Biochemist: A histidine sits among the leucines on one helix of our target, prephenate dehydratase from Alphaproteobacteria. Facing it is a three-helix minibinder of 66 residues.

The target sequence is: MNIKKKQIISYQGIEGSNSHLACQKLFPNAHKQSCETFEEVFDSTEKKRSDIALIPIENSIAGRVAEIHSLMHKTSLKIVGEHFMQVELHLLGLKNTNIKNIKSVHSHIHALSQCRNIIKKLNLQRIITADTAGAAKEISLKGNLTQTVIASELASRIYKLKILRKNIEDKEKNTTRFILLQKKRIDINPSKGKVLTSAIFRVNNIPASLHKALGCFAINSVNMLKLESYYVGDSFKQAEFYVDFEGHEKDHDVANALQEMNEYTDFIKILGVYYADKFRK

The starting binder is: MSLLEKKMGKLFSIIDEAIKSLDDIEILNEAFRELKKVIRKVAKRDGMTVKEVFDIVFDKYEEAKK

Co-folded model of the target and the binder:
């Protein structure tokens, strides 16, 4: 009997984190490997200990953007997809918890800051923890009926907690953009959906080099979807840019834009070509 | 100064501010699209390629900002 090896998807964070939830939604039948750091996620996939890396890159997780750029700059992995997931935060407690008797809420500072209205309404003491899923695990182990946690639905299932109140964010739900990375590019069929390309580039010292580099997209009718700047290494003198744009890197217009950009850049690194997520329109 | 040159100066200013902020990529895309239209008109008017006008315009407006 020839049993095919299960896919392994690596993510940063403990079981029950939002990255774990994204892995579950995208790859329900795959093994999900928790990593302590983003470096481990990249390393695991580069060394084929995992098949796919799932990485959050949008500003809803802003404390990790600069670290991820450095890793994207160095990696040999290719972006093969993206996924937008609404971050849903719930008030969780033990199965026998009575909401009238709760006294404290435990979670990451960012989750607590997004849920101020309900915390104030219920007069809960805020207890800051390292992460949301870890707080859920701790509460489950302690068994204190007065303690609650703000975490995901997945965390409630994993740690056998009850949802006391659903969707407790003060504002409309935040959306996190994840990218999927693997060693090999995927084959793109343009008839199957809108195609995106992601790249990193560093401008050179030519006057107006950044304006000219970006102008190459416009001259060739290439639409940009994201542009972020980052400083390189130990110097403030040159910035690198992450850009998402519509089209395949080998499309006539895109290829022309990239070729023309060489005059104004020290390098251009194509990170991958992939289908746009349905969230984008 | 012609109407085309005035329009290019305004668009370049918008592009400068959009690049500085990086907050709204659609503003940047729109400003560049409008600049392309003006560049195409100047190229036709002066018997030049779009790339020739593109390089000259950006050099000229960058220098004028000093």
């Amino acid at each position: 009997m020839n049993i095919k090896k299960k896919q392994i998807i690596s993510y940063q964070g403990i079981e029950g984190s939002n990255s774990h939830l994204a892995c579950q939604k995208l790859f329900p039948n795959a093994h999900k490997q928790s990593c302590e750091t983003f470096e481990e996620v990249f390393d695991s996939t580069e060394k084929k200990r995992s098949d796919i890396a799932l990485i959050p890159i949008e500003n809803s997780i802003a404390g990790r953007v600069a670290e991820i750029h450095s890793l994207m700059h160095k990696t040999s992995l290719k972006i093969v997809g993206e996924h937008f997931m609404q971050v849903e935060l719930h008030l969780l407690g033990l199965k026998n918890t009575n909401i009238k008797n709760i006294k404290s809420v435990h979670s990451h500072i960012h989750a607590l800051s997004q849920c101020r209205n309900i915390i104030k309404k219920l007069n809960l003491q805020r207890i800051i923890t390292a992460d949301t899923a870890g707080a859920a695990k701790e509460i489950s182990l302690k068994g204190n009926l007065t303690q609650t946690v703000i975490a995901s639905e997945l965390a409630s299932r994993i740690y056998k907690l009850k949802i006391l109140r659903k969707n407790i964010e003060d504002k409309e739900k935040n959306t996190t953009r994840f990218i999927l990375l693997q060693k090999k590019r995927i084959d793109i069929n343009p008839s199957k959906g809108k195609v995106l390309t992601s790249a990193i580039f560093r401008v050179n010292n030519i006057p107006a080099s950044l304006h000219k580099a970006l102008g190459c997209f416009a001259i060739n009718s290439v639409n940009m979807l994201k542009l972020e700047s980052y400083y390189v290494g130990d110097s403030f003198k040159q910035a690198e840019f992450y850009v998402d744009f519509e089209g395949h890197e080998k499309d006539h217009d895109v290829a022309n834009a990239l070729q023309e950009m060489n005059e104004y850049t020290d390098f251009i690194k194509i990170l991958g070509v992939y289908y746009a997520d349905k969230f984008r329109k | 100064m012609s109407l085309l040159e005035k329009k290019m100066g305004k668009l370049f200013s918008i592009i400068d501010e959009a690049i500085k902020s990086l907050d709204d990529i659609e503003i940047l895309n729109e400003a560049f699209r409008e600049l392309k239209k003006v560049i195409r008109k100047v190229a036709k008017r002066d018997g030049m390629t779009v790339k020739e006008v593109f390089d000259i315009v950006f050099d000229k407006y960058e220098e004028a900002k000093k």

How should I read the results?

Structural biologist: All structures and outcomes here are computed from a structural model, so they are plausible predictions that no measurement has confirmed. Each trial is compared with the parent sequence, the best design up to that point, and only a substitution that improves on it is carried forward.

Biochemist: What does p.Ile19Trp do in the binder's first helix?

Structural biologist: Ile19 rests against the target's Leu210, His211 and Leu214. The substitution is disfavored by the calculation. Tryptophan keeps both leucines and reaches target Leu227 and Phe241, but leaves His211. Its large ring probably fits this hydrophobic patch less comfortably, despite touching more of it.

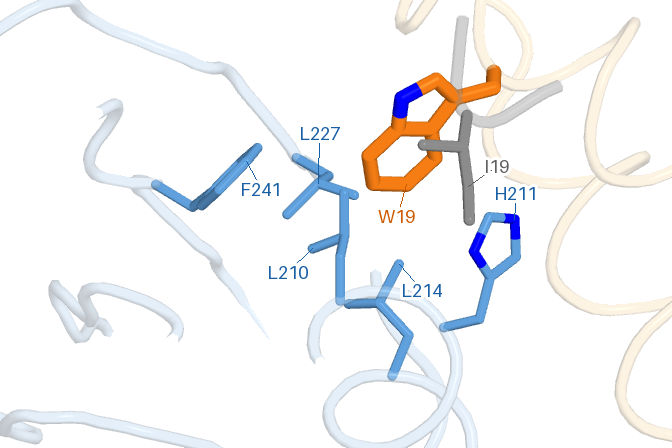
The p.Ile19Trp site with target Leu210, His211, Leu214, Leu227 and Phe241, showing the old side chain in gray, the new in orange and target residues in blue. The close-ups each come from a single predicted structure, whose polar contacts are dashed; the description keeps to bonds found in a majority of the models.

Biochemist: And p.Lys36Pro, in the second helix?

Structural biologist: Lys36 lies against target Ile219 and hydrogen-bonds to its backbone and to Ser221. Computed binding goes down. Proline touches target Ala218 instead, and the likely costs are the lost hydrogen bonds and proline's tendency to disrupt a helix.

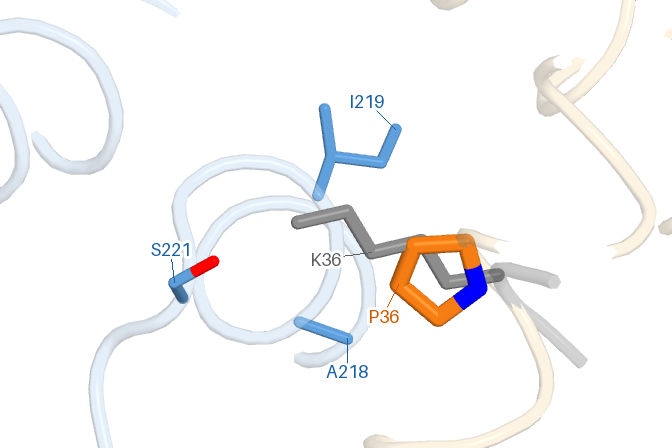
The p.Lys36Pro site with target Ala218, Ile219 and Ser221.

Biochemist: What about p.Leu22Gly, in the loop between those helices?

Structural biologist: Leu22 contacts target Leu227 and Glu228. This substitution is predicted to strengthen binding, so it enters the parent sequence. Glycine makes no lasting target contact, but binder Asp55 gains a salt bridge to target Lys212. A more flexible loop may let the helices settle better.

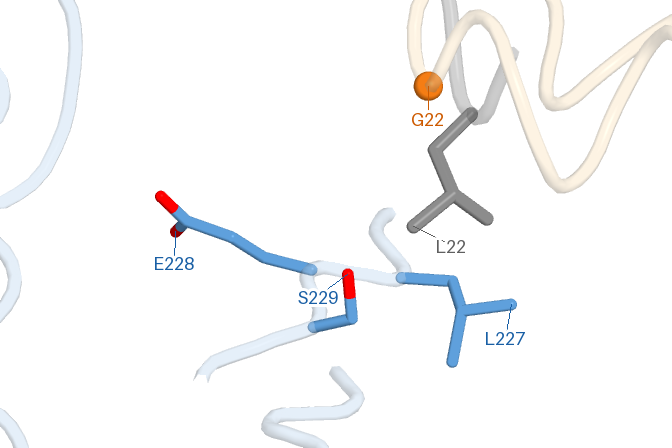
The p.Leu22Gly site with target Leu227, Glu228 and Ser229.

Biochemist: How does p.Ile19Asn fare?

Structural biologist: In this parent sequence, Ile19 touches target His211 and Leu214. Computed binding drops sharply. Asparagine only grazes target Leu210, Leu214 and Leu227, and a polar amide is a poor partner for leucines. Taken with tryptophan, this suggests a preference for a medium-sized hydrophobic side chain.

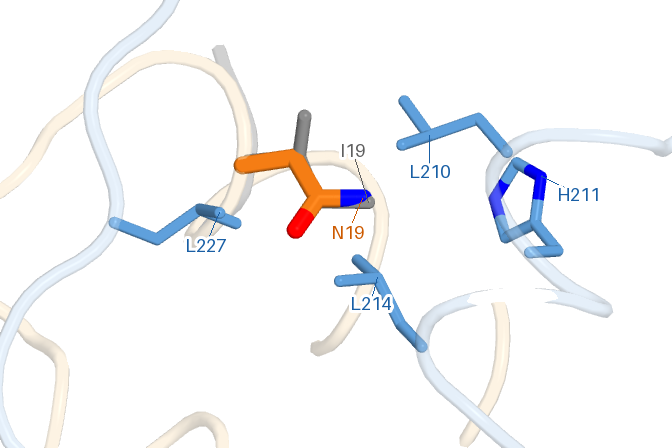
The p.Ile19Asn site with target Leu210, His211, Leu214 and Leu227.

Biochemist: What happens with p.Lys36Tyr?

Structural biologist: Lys36 still hydrogen-bonds to target Ser221 and the Ile219 backbone. Computed binding is about unchanged, so lysine stays. Tyrosine leans on Ile219 without those bonds. Binder Phe32 gains contact with target His211, while binder Asn29 loses its hydrogen bond to target Asn223, so gains and losses may cancel.

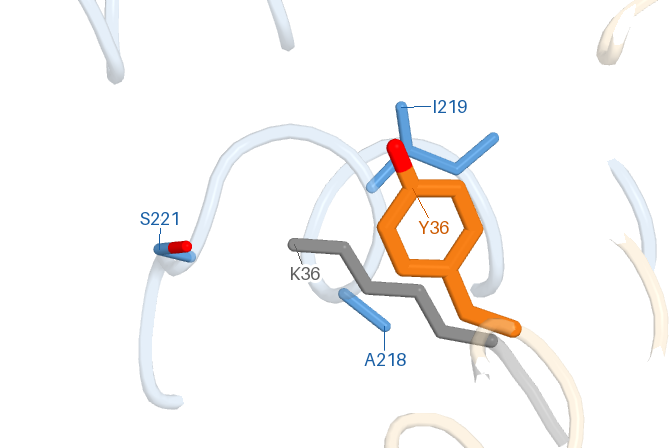
The p.Lys36Tyr site with target Ala218, Ile219 and Ser221.

Biochemist: And p.Leu28Trp, also in the second helix?

Structural biologist: Leu28 sits against target Met224. The calculation strongly disfavors the substitution. Tryptophan contacts target His211 and Leu214 instead. Binder Ile19 loses Leu214, and binder Asp16 and Lys36 lose hydrogen bonds to His211 and the target's Ile219 backbone, respectively. The bulky ring seems to displace its neighbors.

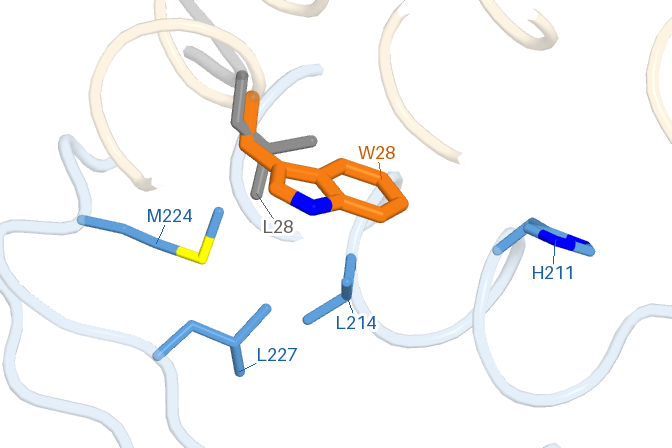
The p.Leu28Trp site with target His211, Leu214, Met224 and Leu227.

Biochemist: What does p.Ile15Thr do in the first helix?

Structural biologist: Ile15 only brushes target His211. The calculation has no real preference, and isoleucine remains. Threonine and binder Phe12 both settle against His211, but binder Asp16 loses its hydrogen bond there, and binder Ile19 loses His211 and Leu214. This looks like an even exchange of contacts.

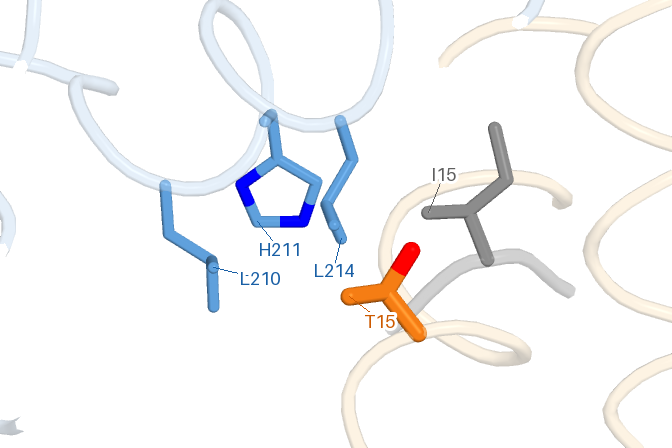
The p.Ile15Thr site with target Leu210, His211 and Leu214.

Biochemist: How about p.Phe32Asp, in the second helix?

Structural biologist: Phe32 covers Leu214, Gly215 and Ala218 on the target helix. Aspartate is predicted to weaken binding greatly. The variant cannot be placed reliably on the target, so its contacts are unknown. Presumably a short, charged side chain is costly to bury against such a nonpolar surface.

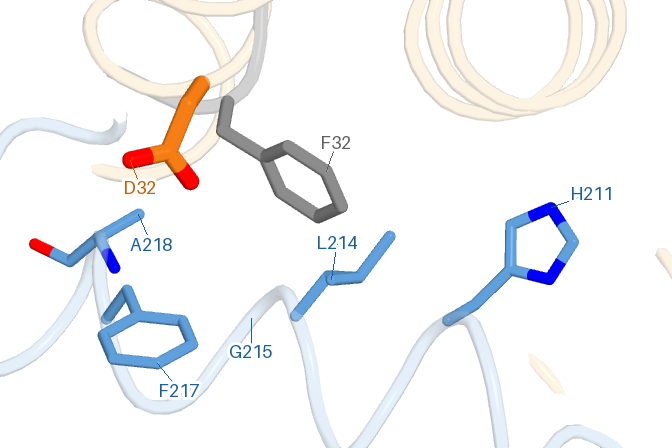
The p.Phe32Asp variant laid onto the earlier design's pose, with target His211, Leu214, Gly215, Phe217 and Ala218.

Biochemist: What comes of p.Lys51Asp, in the third helix?

Structural biologist: Lys51 forms a salt bridge with target Glu263 and a hydrogen bond to Tyr264. Computed binding goes up, and the substitution joins p.Leu22Gly in the parent sequence. Aspartate hardly reaches Tyr264. Elsewhere, binder Phe32 and Phe54 gain contact with target His211, while some contacts disappear, including binder Lys36's hydrogen bond to target Ser221. The binder may sit better overall, but the local contacts don't explain the gain.

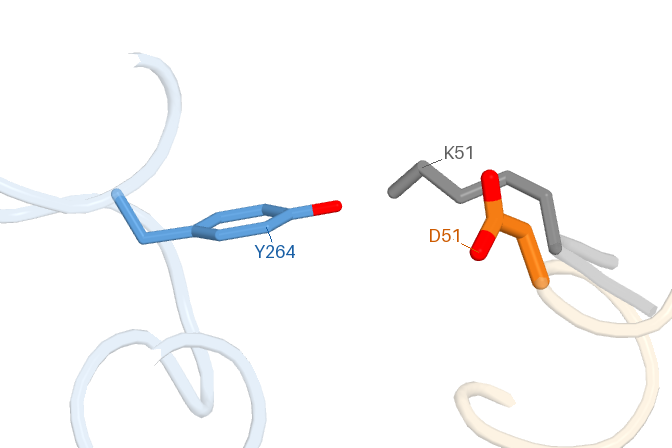
The p.Lys51Asp site with target Tyr264, the old binder laid onto the new pose.

Biochemist: And p.Phe54Ile, one turn along?

Structural biologist: Phe54 now lies against target Ala208, His211 and Lys212. Computed binding falls steeply. Isoleucine loses all of these and merely skims target Ile219. Hydrophobic character alone seems insufficient without the ring's reach and flat face.

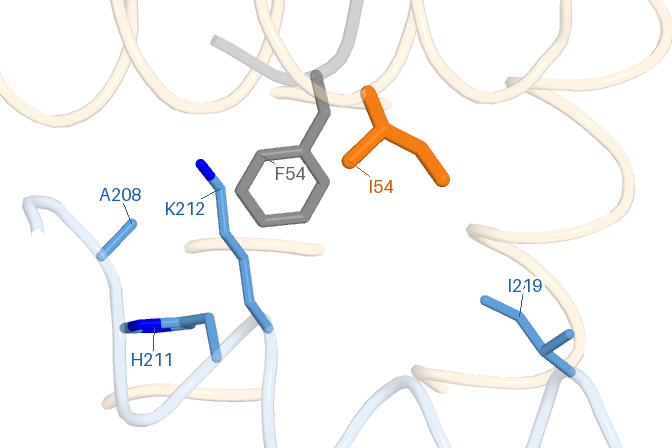
The p.Phe54Ile site with target Ala208, His211, Lys212 and Ile219.

Biochemist: What about p.Phe54Asp?

Structural biologist: It replaces the same ring on target Ala208, His211 and Lys212, and is heavily disfavored by the calculation. Aspartate finds no stable target partner, not even the positively charged Lys212. Again, the missing aromatic packing is the likely cause.

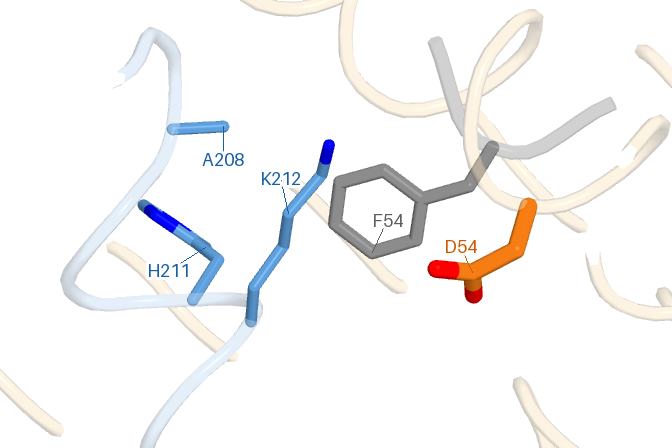
The p.Phe54Asp site with target Ala208, His211 and Lys212.

Biochemist: How does p.Phe32Leu compare with the parent sequence?

Structural biologist: Phe32 currently touches target His211, Leu214 and Gly215. Predicted binding holds roughly steady, so phenylalanine is retained. Leucine keeps only Leu214. Set beside the aspartate trial, this suggests that hydrophobic cover matters more here than aromaticity.

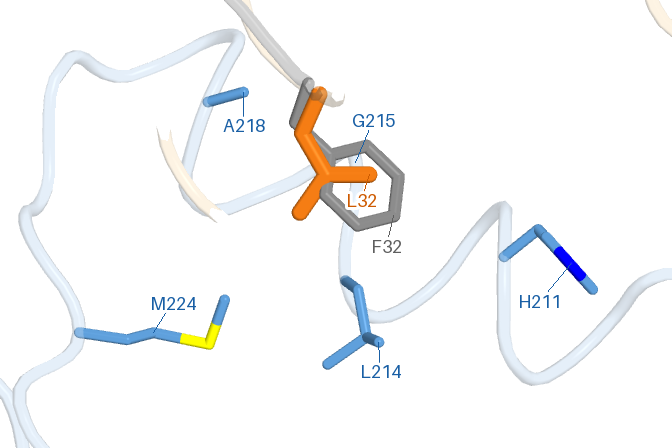
The p.Phe32Leu site with target His211, Leu214, Gly215, Ala218 and Met224.

Biochemist: What does p.Lys36Tyr do in the current parent sequence?

Structural biologist: Lys36 now rests on target Ile219 without its earlier hydrogen bonds. The substitution is favored by the calculation and carried forward. Tyrosine spans target Gly215 and Ile219, although binder Phe54 loses target Ala208. Glycine leaves room for a ring, and with p.Lys51Asp present, lysine apparently has less to lose. That could explain why the same substitution is neutral in the earlier background.

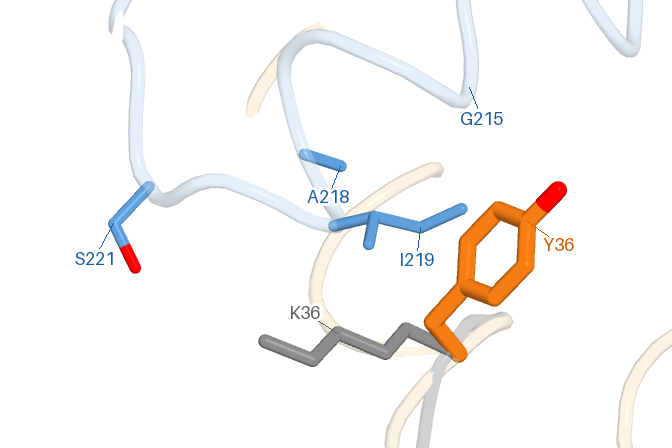
The p.Lys36Tyr site with target Gly215, Ala218, Ile219 and Ser221.

Biochemist: And p.Arg33Glu, in the second helix?

Structural biologist: Arg33 hydrogen-bonds to Asn223 in a target loop. Computed binding scarcely moves, and arginine stays. Glutamate just grazes target Ala218, and binder Asn29 loses contact with Asn223. Since even reversing the charge is tolerated, that hydrogen bond probably contributes little.

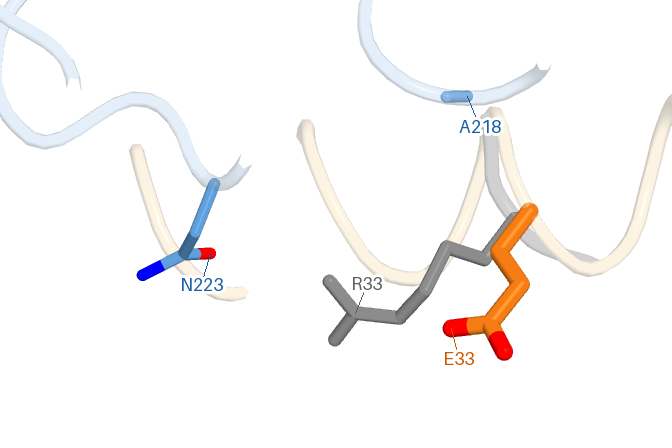
The p.Arg33Glu site with target Ala218 and Asn223.

Biochemist: What is the effect of p.Phe54Tyr?

Structural biologist: Phe54 contacts target His211 and Lys212. Adding the hydroxyl is predicted to weaken binding. Tyrosine keeps Lys212 but loses His211, where binder Ile15 also takes over from Phe12. The ring probably preserves some packing, while the polar tip may push it out of position.

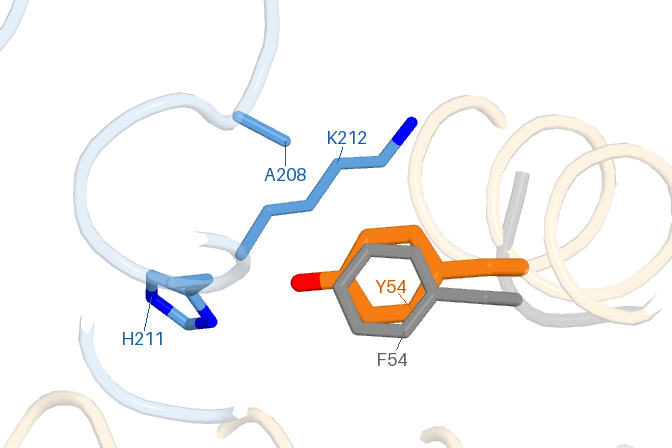
The p.Phe54Tyr site with target Ala208, His211 and Lys212.

Biochemist: How about p.Leu28Phe?

Structural biologist: Leu28 still rests on target Met224. Computed binding goes down by a wide margin. Phenylalanine keeps Met224 and adds target Leu214, but binder Asn29 loses its packing against Met224. As with tryptophan, an aromatic ring appears too bulky for this space.

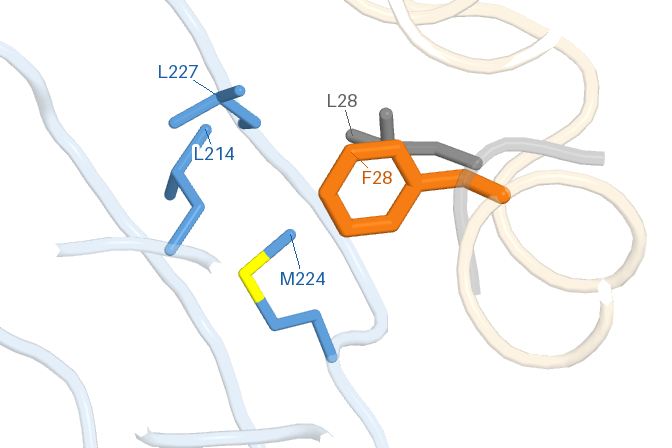
The p.Leu28Phe site with target Leu214, Met224 and Leu227.

Biochemist: And p.Ile25Val, early in the second helix?

Structural biologist: Ile25 lies along target Met224, Leu225 and Lys226, where a loop becomes a strand. The calculation rates the two about equally, so isoleucine stays. Valine touches the same residues, suggesting that the extra methyl group is dispensable.

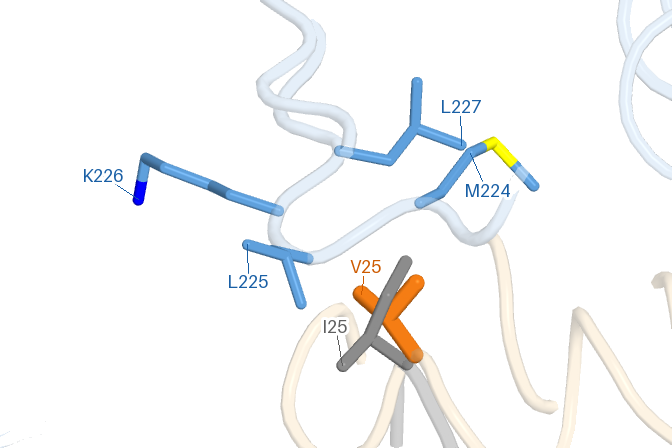
The p.Ile25Val site with target Met224, Leu225, Lys226 and Leu227.

Biochemist: Which design is best overall?

Structural biologist: It carries p.Leu22Gly + p.Lys36Tyr + p.Lys51Asp. The calculation favors it far above the starting binder and predicts its interface with confidence.

Its sequence is: MSLLEKKMGKLFSIIDEAIKSGDDIEILNEAFRELYKVIRKVAKRDGMTVDEVFDIVFDKYEEAKK

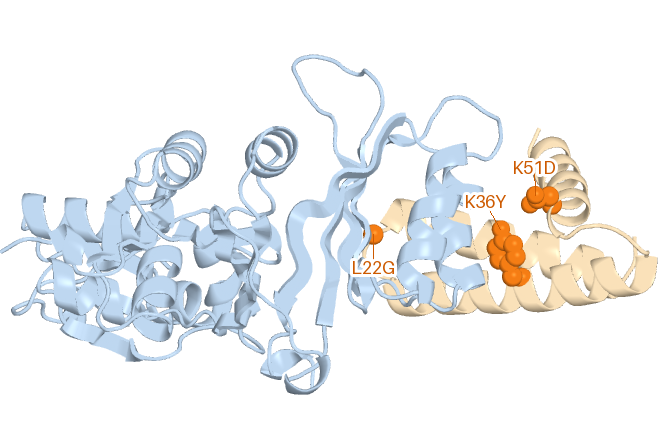
The whole final complex, with the target pale blue, the binder pale orange and side chains that differ from the start as orange spheres.

Biochemist: So what does this target want from a binder?

Structural biologist: The predictions favor closely fitted hydrophobic cover over the target helix from Leu210 to Ile219, and over nearby Met224. On the binder, that means phenylalanine at position 54 against His211 and Lys212, phenylalanine or leucine at 32 against Leu214, and medium-sized aliphatic side chains at 19 and 28. Isoleucine or valine serves at 25.

They also favor glycine at loop position 22, aspartate over lysine at 51 and, in that background, tyrosine at 36 over target Gly215 and Ile219. Binder Asp16 and Asp55 make polar links to target His211 and Lys212, though no trial tests them directly.

The substitutions to avoid, by these predictions, are asparagine or tryptophan at 19, aromatic bulk at 28, aspartate at 32, proline at 36, and isoleucine, aspartate or even tyrosine at 54.